# Swapping side chains on a nanobody against Ajs_0414

Our target is the UPF0102 protein Ajs_0414, from Pseudomonadota.

Here is its sequence: MGFLGKKVNGSAPARTTRAAGQAGEDRALAHLTAAGLALVERNYRTPGRGGGEIDLILRERDGTLVFVEVRSRGASAYGGAGGSIGVAKQRRIVFAAQHYLLRWPAPPPCRFDAVLIEGDRLQWLRGAFDAA

And here is our starting nanobody, numbered sequentially along the chain: QVQLVESGGGLVQAGGSLRLSCAASGFPTVVLAGAWFRRAPGKEREFVAAILLVLGDTYYTDSVKGRFTISRDHAKNTVSLQMNSLRPEDTAVYYCARRRGRRGVEEPEKYDYWGQGTRVTVSA

Folding the sequences together gives this model.
């Protein structure tokens, strides 16, 4: 049980959670663009219920699409941000990427990266998991 | 390492049924279509069936329509082929395949990843 579910009726916890997540995504985006990637889209969600979502979609100079999951924690807790992305989450991200790629009859090559944020440290993991 | 592993082949009498399954893992990029092809002795590889993995559209060669059904299971990353009312001319090695693109699903040269094949023999 995550602490995010503690006070579901209060608007302040939802705003605080959203603001913290946005700050982590902004840091990740700044890092990736400084490294030469170009932003394509943020916060892509598949249509309908029960779908997936992708935090950041960027493109390398060679045209490769990079689907990025951003994970952050304010302080180093148990596991920190360094833990691997669970299989269920990976499948949801891959599902969302499959939906995104429908806009091409022959999609570009792609990969799945992660950005791990723990306190003021940021780690970019290229190829964090496979598409299947 | 990309792995496509076919199962479910074997010997069956005409009129019988088999279910082929293809489990996949290790793709370096996203795939959008899966298919089955077959090769009978002395013949070229031919298209059997394809499925678009997201939208679920299916395609069949004429000789199997109404008898074969292709399906997918996203959670298990499998593509399966239910083969009913089998005939001796269905005897072949069956290959599963996956690809990035969605157009020309019947064209074997457009498939990026291939299984080893599973033998289906239909006796009279």
């Amino acid at each position: 049980m995550g602490f995010l579910g503690k006070k579901v009726n209060g608007s302040a916890p939802a705003r605080t959670t959203r603001a913290a997540g946005q700050a982590g995504e902004d840091r990740a985006l700044a890092h990736l663009t400084a490294a030469g990637l170009a932003l394509v889209e943020r916060n892509y969600r598949t249509p309908g219920r029960g779908g997936g979502e992708i935090d950041l979609i960027l493109r390398e100079r060679d045209g490769t699409l990079v689907f990025v999951e951003v994970r952050s924690r304010g302080a180093s807790a148990y596991g920190g941000a360094g833990g691997s992305i669970g299989v269920a989450k990976q499948r949801r991200i891959v599902f969302a990427a499959q939906h995104y790629l429908l806009r091409w009859p022959a999609p570009p090559p792609c990969r799945f990266d992660a950005v791990l944020i723990e306190g003021d440290r940021l780690q970019w993991l290229r190829g964090a998991f496979d598409a299947a | 390492q990309v792995q496509l592993v076919e199962s479910g082949g074997g010997l069956v009498q005409a009129g019988g049924s088999l279910r082929l399954s293809c489990a996949a893992s290790g793709f370096p990029t996203v795939v959008l279509a899966g298919a089955w092809f077959r090769r009978a002795p002395g013949k070229e590889r031919e298209f059997v069936a394809a499925i678009l993995l997201v939208l679920g559209d299916t395609y069949y060669t004429d000789s199997v329509k109404g008898r074969f059904t292709i399906s997918r299971d996203h959670a298990k990353n499998t593509v399966s082929l239910q083969m009913n009312s089998l005939r001796p001319e269905d005897t072949a090695v069956y290959y599963c395949a996956r690809r990035r693109g969605r157009r020309g699903v019947e064209e074997p040269e457009k498939y990026d990843y291939w299984g080893q094949g599973t033998r289906v023999t239909v006796s009279a």

Every structure and outcome we discuss is a model's prediction, untested by experiment.

## 1. F27D

In the presence of F27D, predicted binding to the target appears greatly diminished. In the binder's CDR1 loop, F27 rests against target A132 and makes a backbone-to-backbone hydrogen bond with target A131. With aspartate, the model cannot place the binder reliably. Aspartate has the same backbone, so we suspect its short, charged side chain is a poor partner for alanine. The starting design remains the current lead.

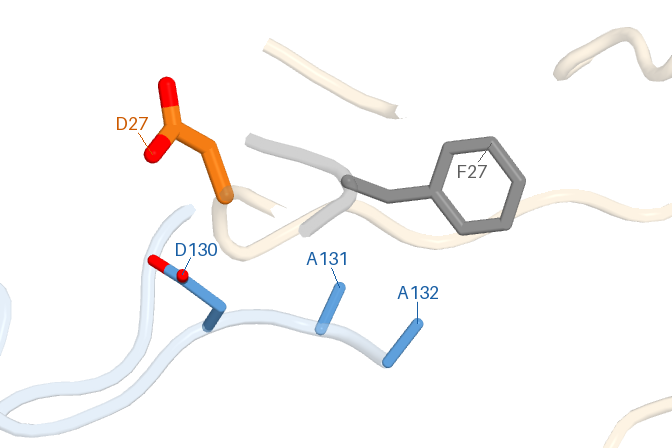
F27D is overlaid on the earlier pose near target D130, A131 and A132, with the old side chain gray, the new one orange and target residues blue. Each close-up shows one of several predicted models, with close polar atoms joined by dashes; the text follows the consensus of the predictions, so the two can differ.

## 2. V30F

The binder is altered by V30F, and its predicted grip is thereby loosened a great deal. This CDR1 valine nestles among target Q98, L101, C110 and F112, a mostly hydrophobic site. Phenylalanine is hydrophobic too, yet no convincing complex emerges, perhaps because the ring is too bulky. We keep valine.

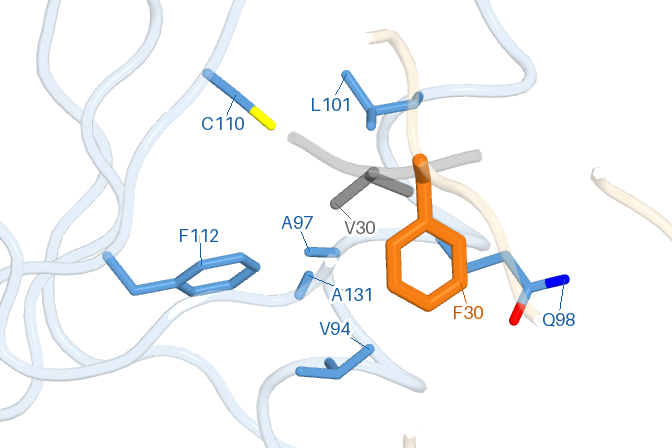
V30F appears among target residues including Q98, L101, C110 and F112.

## 3. L32K

From what the model says, L32K likely weakens binding severely. L32, also in CDR1, lies against target Q98, L101 and P107, whereas the lysine variant has no dependable placement. A charge beside leucine and proline would probably give up water and get little in return. We leave this swap behind.

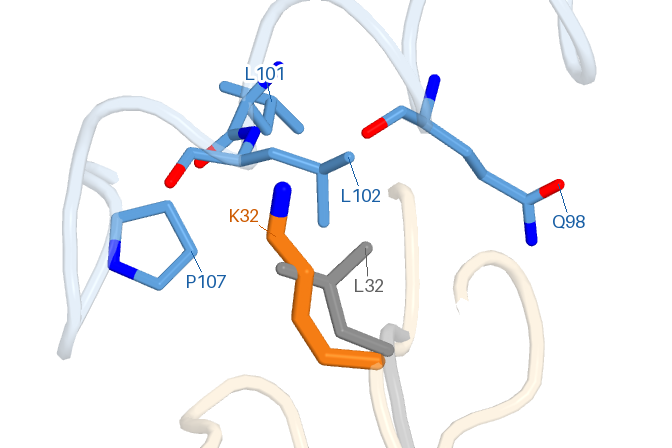
L32K is superimposed on the earlier pose beside target Q98, L101, L102 and P107.

## 4. T29L

Taken on its own, T29L appears to strongly disfavor binding in the model. This CDR1 threonine hydrogen-bonds to the backbone of target C110. Leucine has no hydroxyl to offer, which may be why the variant's docking becomes uncertain. The current lead stands.

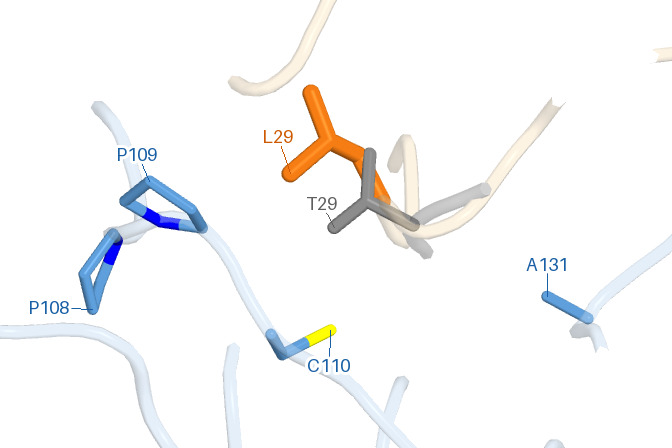
T29L is shown with target P108, P109, C110 and A131.

## 5. R103Y

In the presence of R103Y, computed binding appears essentially unaffected. We are now in CDR3, where arginine leans on target P105, and tyrosine does the same. Framework residue H74 gains a hydrogen bond to the backbone of target R91, with no evident net benefit. The charge at 103 seems dispensable, but we do not adopt the swap.

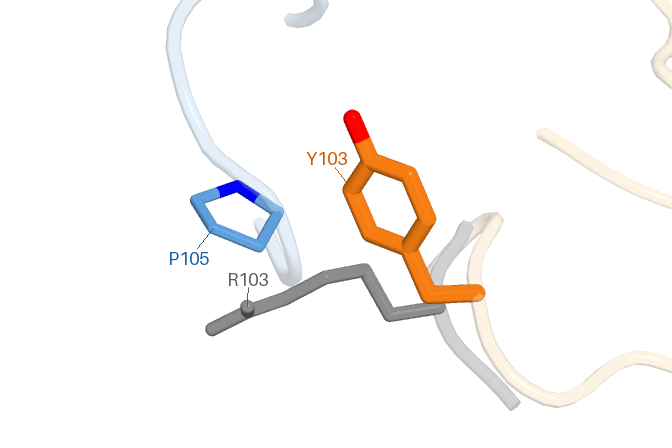
R103Y is shown beside target P105.

## 6. V54K

The binder is altered by V54K, and its modelled hold becomes much looser. V54, in CDR2, sits against Q98, H99 and L102 on a target helix. With lysine, we lose any trustworthy picture of the complex. A long, charged chain probably cannot reproduce valine's compact, nonpolar fit, so valine stays.

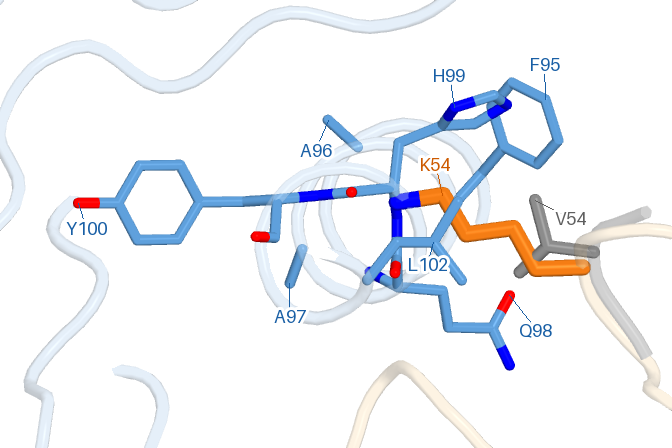
V54K is overlaid on the earlier pose near target residues including Q98, H99 and L102.

## 7. V54D

From what the model says, V54D likely diminishes binding sharply. Valine's contacts with that helix again give way to an uncertain placement. Both charges fare badly, on a long side chain and a short one, so we infer that this spot prefers nonpolar character. The current lead is unchanged.

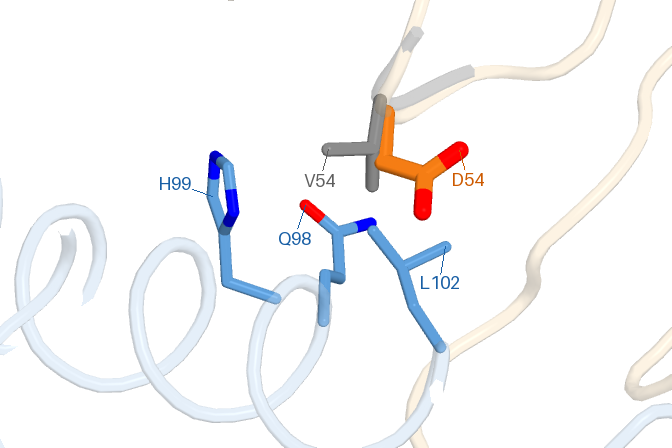
V54D is set onto the earlier pose with target Q98, H99 and L102.

## 8. T29I

Taken on its own, T29I is predicted to disfavor binding. Isoleucine branches close to the backbone, just as threonine does, but its side chain cannot hydrogen-bond to target C110, and the model is unsure where the variant sits. Similar branching apparently does not make up for the hydroxyl. We retain threonine.

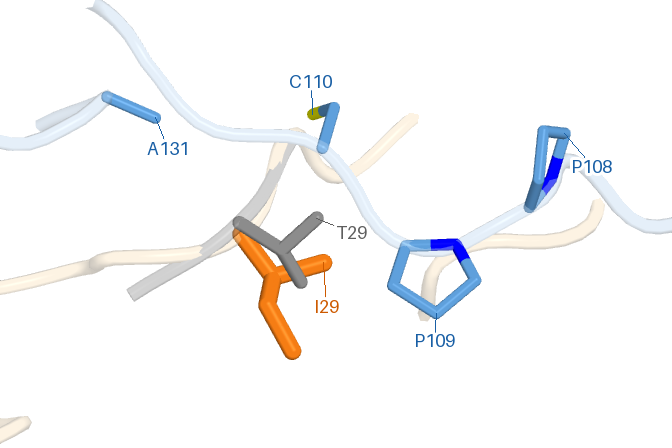
T29I appears alongside target P108, P109, C110 and A131.

## 9. F27M

In the presence of F27M, predicted binding appears enhanced. Methionine keeps the backbone hydrogen bond to target A131 and the contact with A132, and adds a backbone hydrogen bond to A132. Binder G26 now pairs with that same residue's backbone, while binder T29 settles against target C110, and binder N77 against target A132.

There are losses too: binder V31 and L32 let go of target Q98, and binder R102 no longer rests against target L102. Still, a flexible, nonpolar side chain may let CDR1 lie more snugly along the target's tail. This variant becomes the current lead.

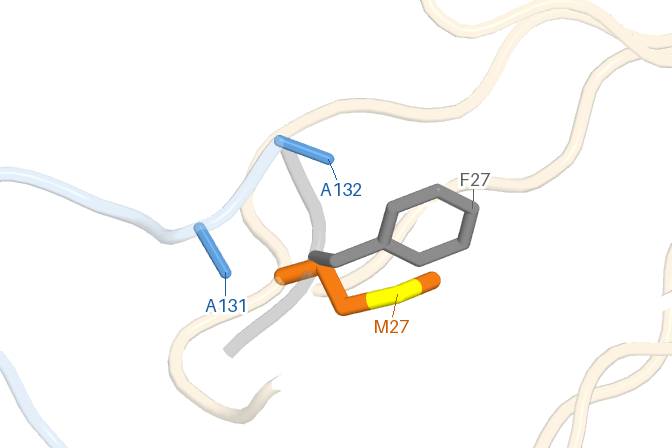
F27M is shown with target A131 and A132.

## 10. R100Y

The binder is altered by R100Y, and its expected grip slackens dramatically. In the current lead, this CDR3 arginine runs along target P107, P108 and P109 and hydrogen-bonds to the backbone of P107. The tyrosine variant yields no reliable arrangement. Presumably a rigid ring cannot match arginine's flexible reach toward that backbone. We keep arginine.

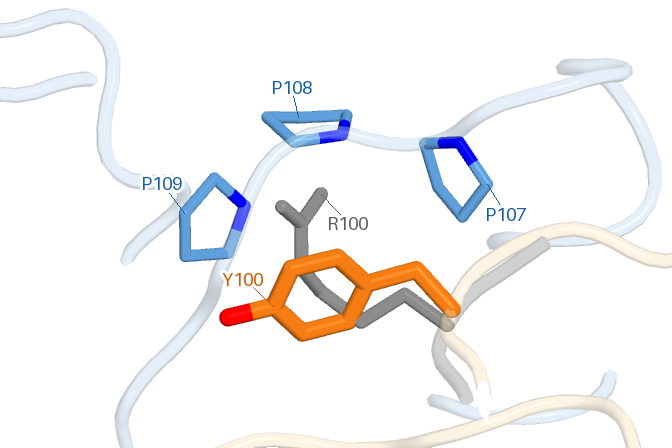
R100Y appears next to target P107, P108 and P109.

## 11. G26V

From what the model says, G26V likely reduces binding by a large margin. The CDR1 glycine's backbone hydrogen bond with target A132 disappears, and valine touches target D130 instead. Other CDR1 residues gain contacts with target A131 and Q98, but in CDR3, R100 leaves target P108 and R102 loses its backbone bond to target P105. Glycine may permit a backbone shape that valine resists, and it stays in the current lead.

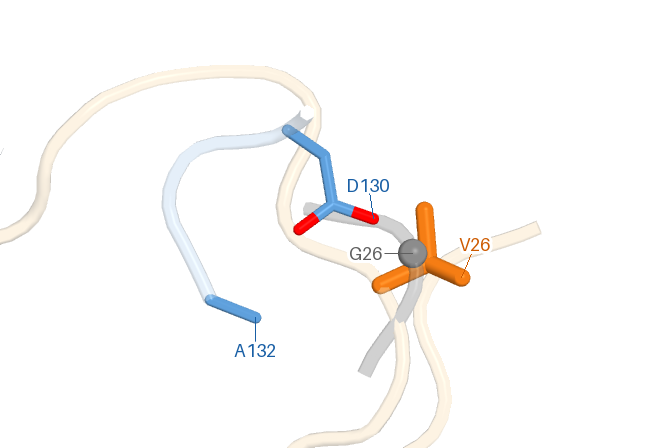
G26V is shown near target D130 and A132.

## 12. T29A

Taken on its own, T29A appears to lower computed binding. Alanine gives up both the hydrogen bond and the packing with target C110, and merely grazes target A131. Other contacts shift: binder V31 and L32 regain target Q98, for example, while binder N77 loses target A132.

Notice that smaller and larger replacements have now both fallen short, which points to the missing hydroxyl as their shared problem. Threonine stays.

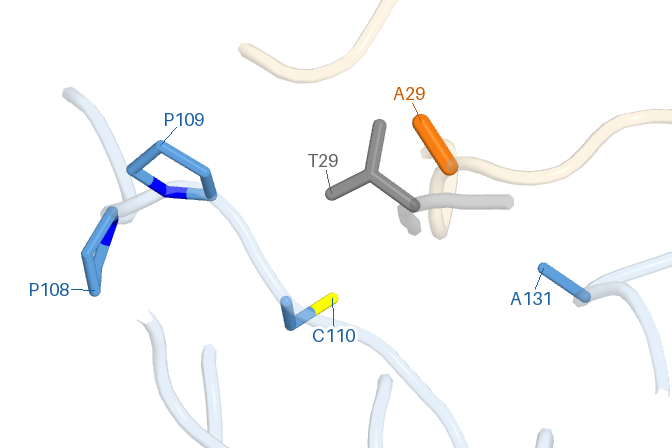
T29A is drawn with target P108, P109, C110 and A131.

## 13. L32G

In the presence of L32G, modelled binding appears far weaker. Leucine covers target L101 and P107 in the current lead, and without its side chain the binder finds no well-defined position. Together with the lysine result, this suggests that nonpolar bulk matters here, though glycine may also make the loop floppier. We keep leucine.

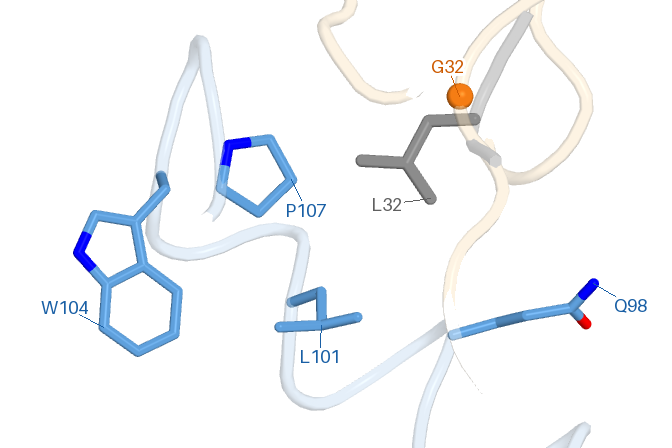
L32G is overlaid on the earlier pose beside target Q98, L101, W104 and P107.

## 14. V30I

The binder is altered by V30I, and its predicted grip is thereby tightened. Isoleucine preserves valine's contacts with target Q98, L101, C110 and F112 and also reaches A97, although binder R100 slips off target P108. Recall how poorly phenylalanine fares here: the site seems to have room for an extra carbon, but not for a ring. We carry V30I forward with F27M.

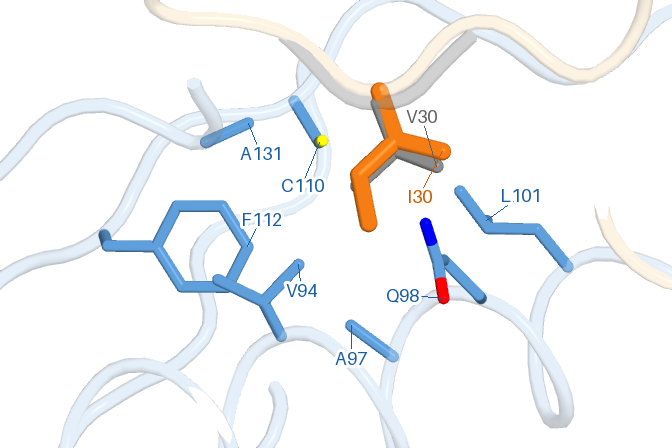
V30I appears among target residues including A97, Q98, L101, C110 and F112.

## 15. R103T

From what the model says, R103T likely enhances binding. Arginine rests on target P105, whereas threonine only brushes it, so the contacts do not explain the gain. We take this swap into the current lead.

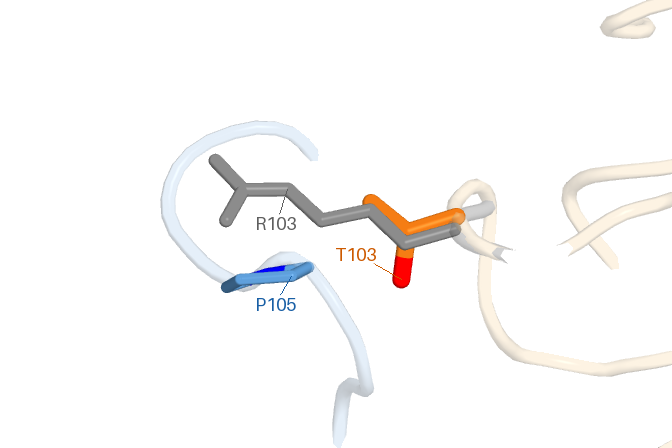
R103T is drawn beside target P105.

## What this target wants from a binder

Our best design overall is F27M+V30I+R103T, with a confidently modelled interface and predicted binding far better than the start's.

Here is its sequence: QVQLVESGGGLVQAGGSLRLSCAASGMPTIVLAGAWFRRAPGKEREFVAAILLVLGDTYYTDSVKGRFTISRDHAKNTVSLQMNSLRPEDTAVYYCARRRGRTGVEEPEKYDYWGQGTRVTVSA

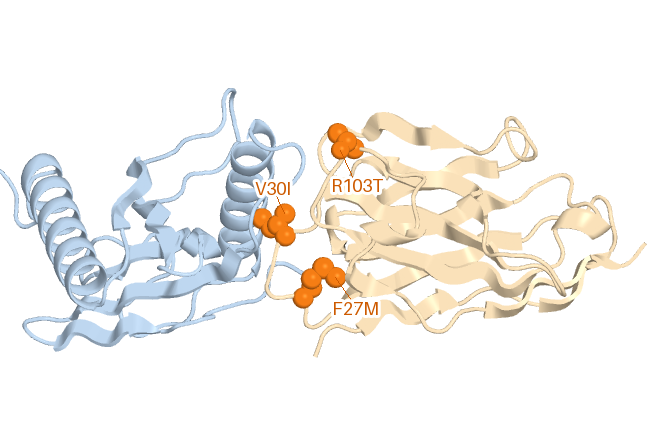
The whole final complex shows the target in pale blue, the binder in pale orange and the side chains changed by F27M+V30I+R103T as orange spheres.

So what do we take away? The predictions favor a CDR1 that carries much of the interface. They prefer glycine at binder position 26 and methionine at 27, pairing backbones with the target's tail, and threonine at 29, offering its hydroxyl to the backbone of target C110. They favor medium-sized nonpolar side chains too: isoleucine at 30 between the target's helix and strand, leucine at 32 against target P107, and, in CDR2, valine at 54 against the helix.

In CDR3, the predictions favor arginine at 100 along the target's proline-rich loop and threonine at 103, where close contact seems unnecessary. Binder L55 and R102 also meet the target around L102, but no swap tests them.

Finally, the predictions advise us to avoid aspartate at binder position 27, lysine or glycine at 32, and either charge at 54. They also disfavor valine at 26, losing the hydroxyl at 29, and the aromatic rings tried at 30 and 100.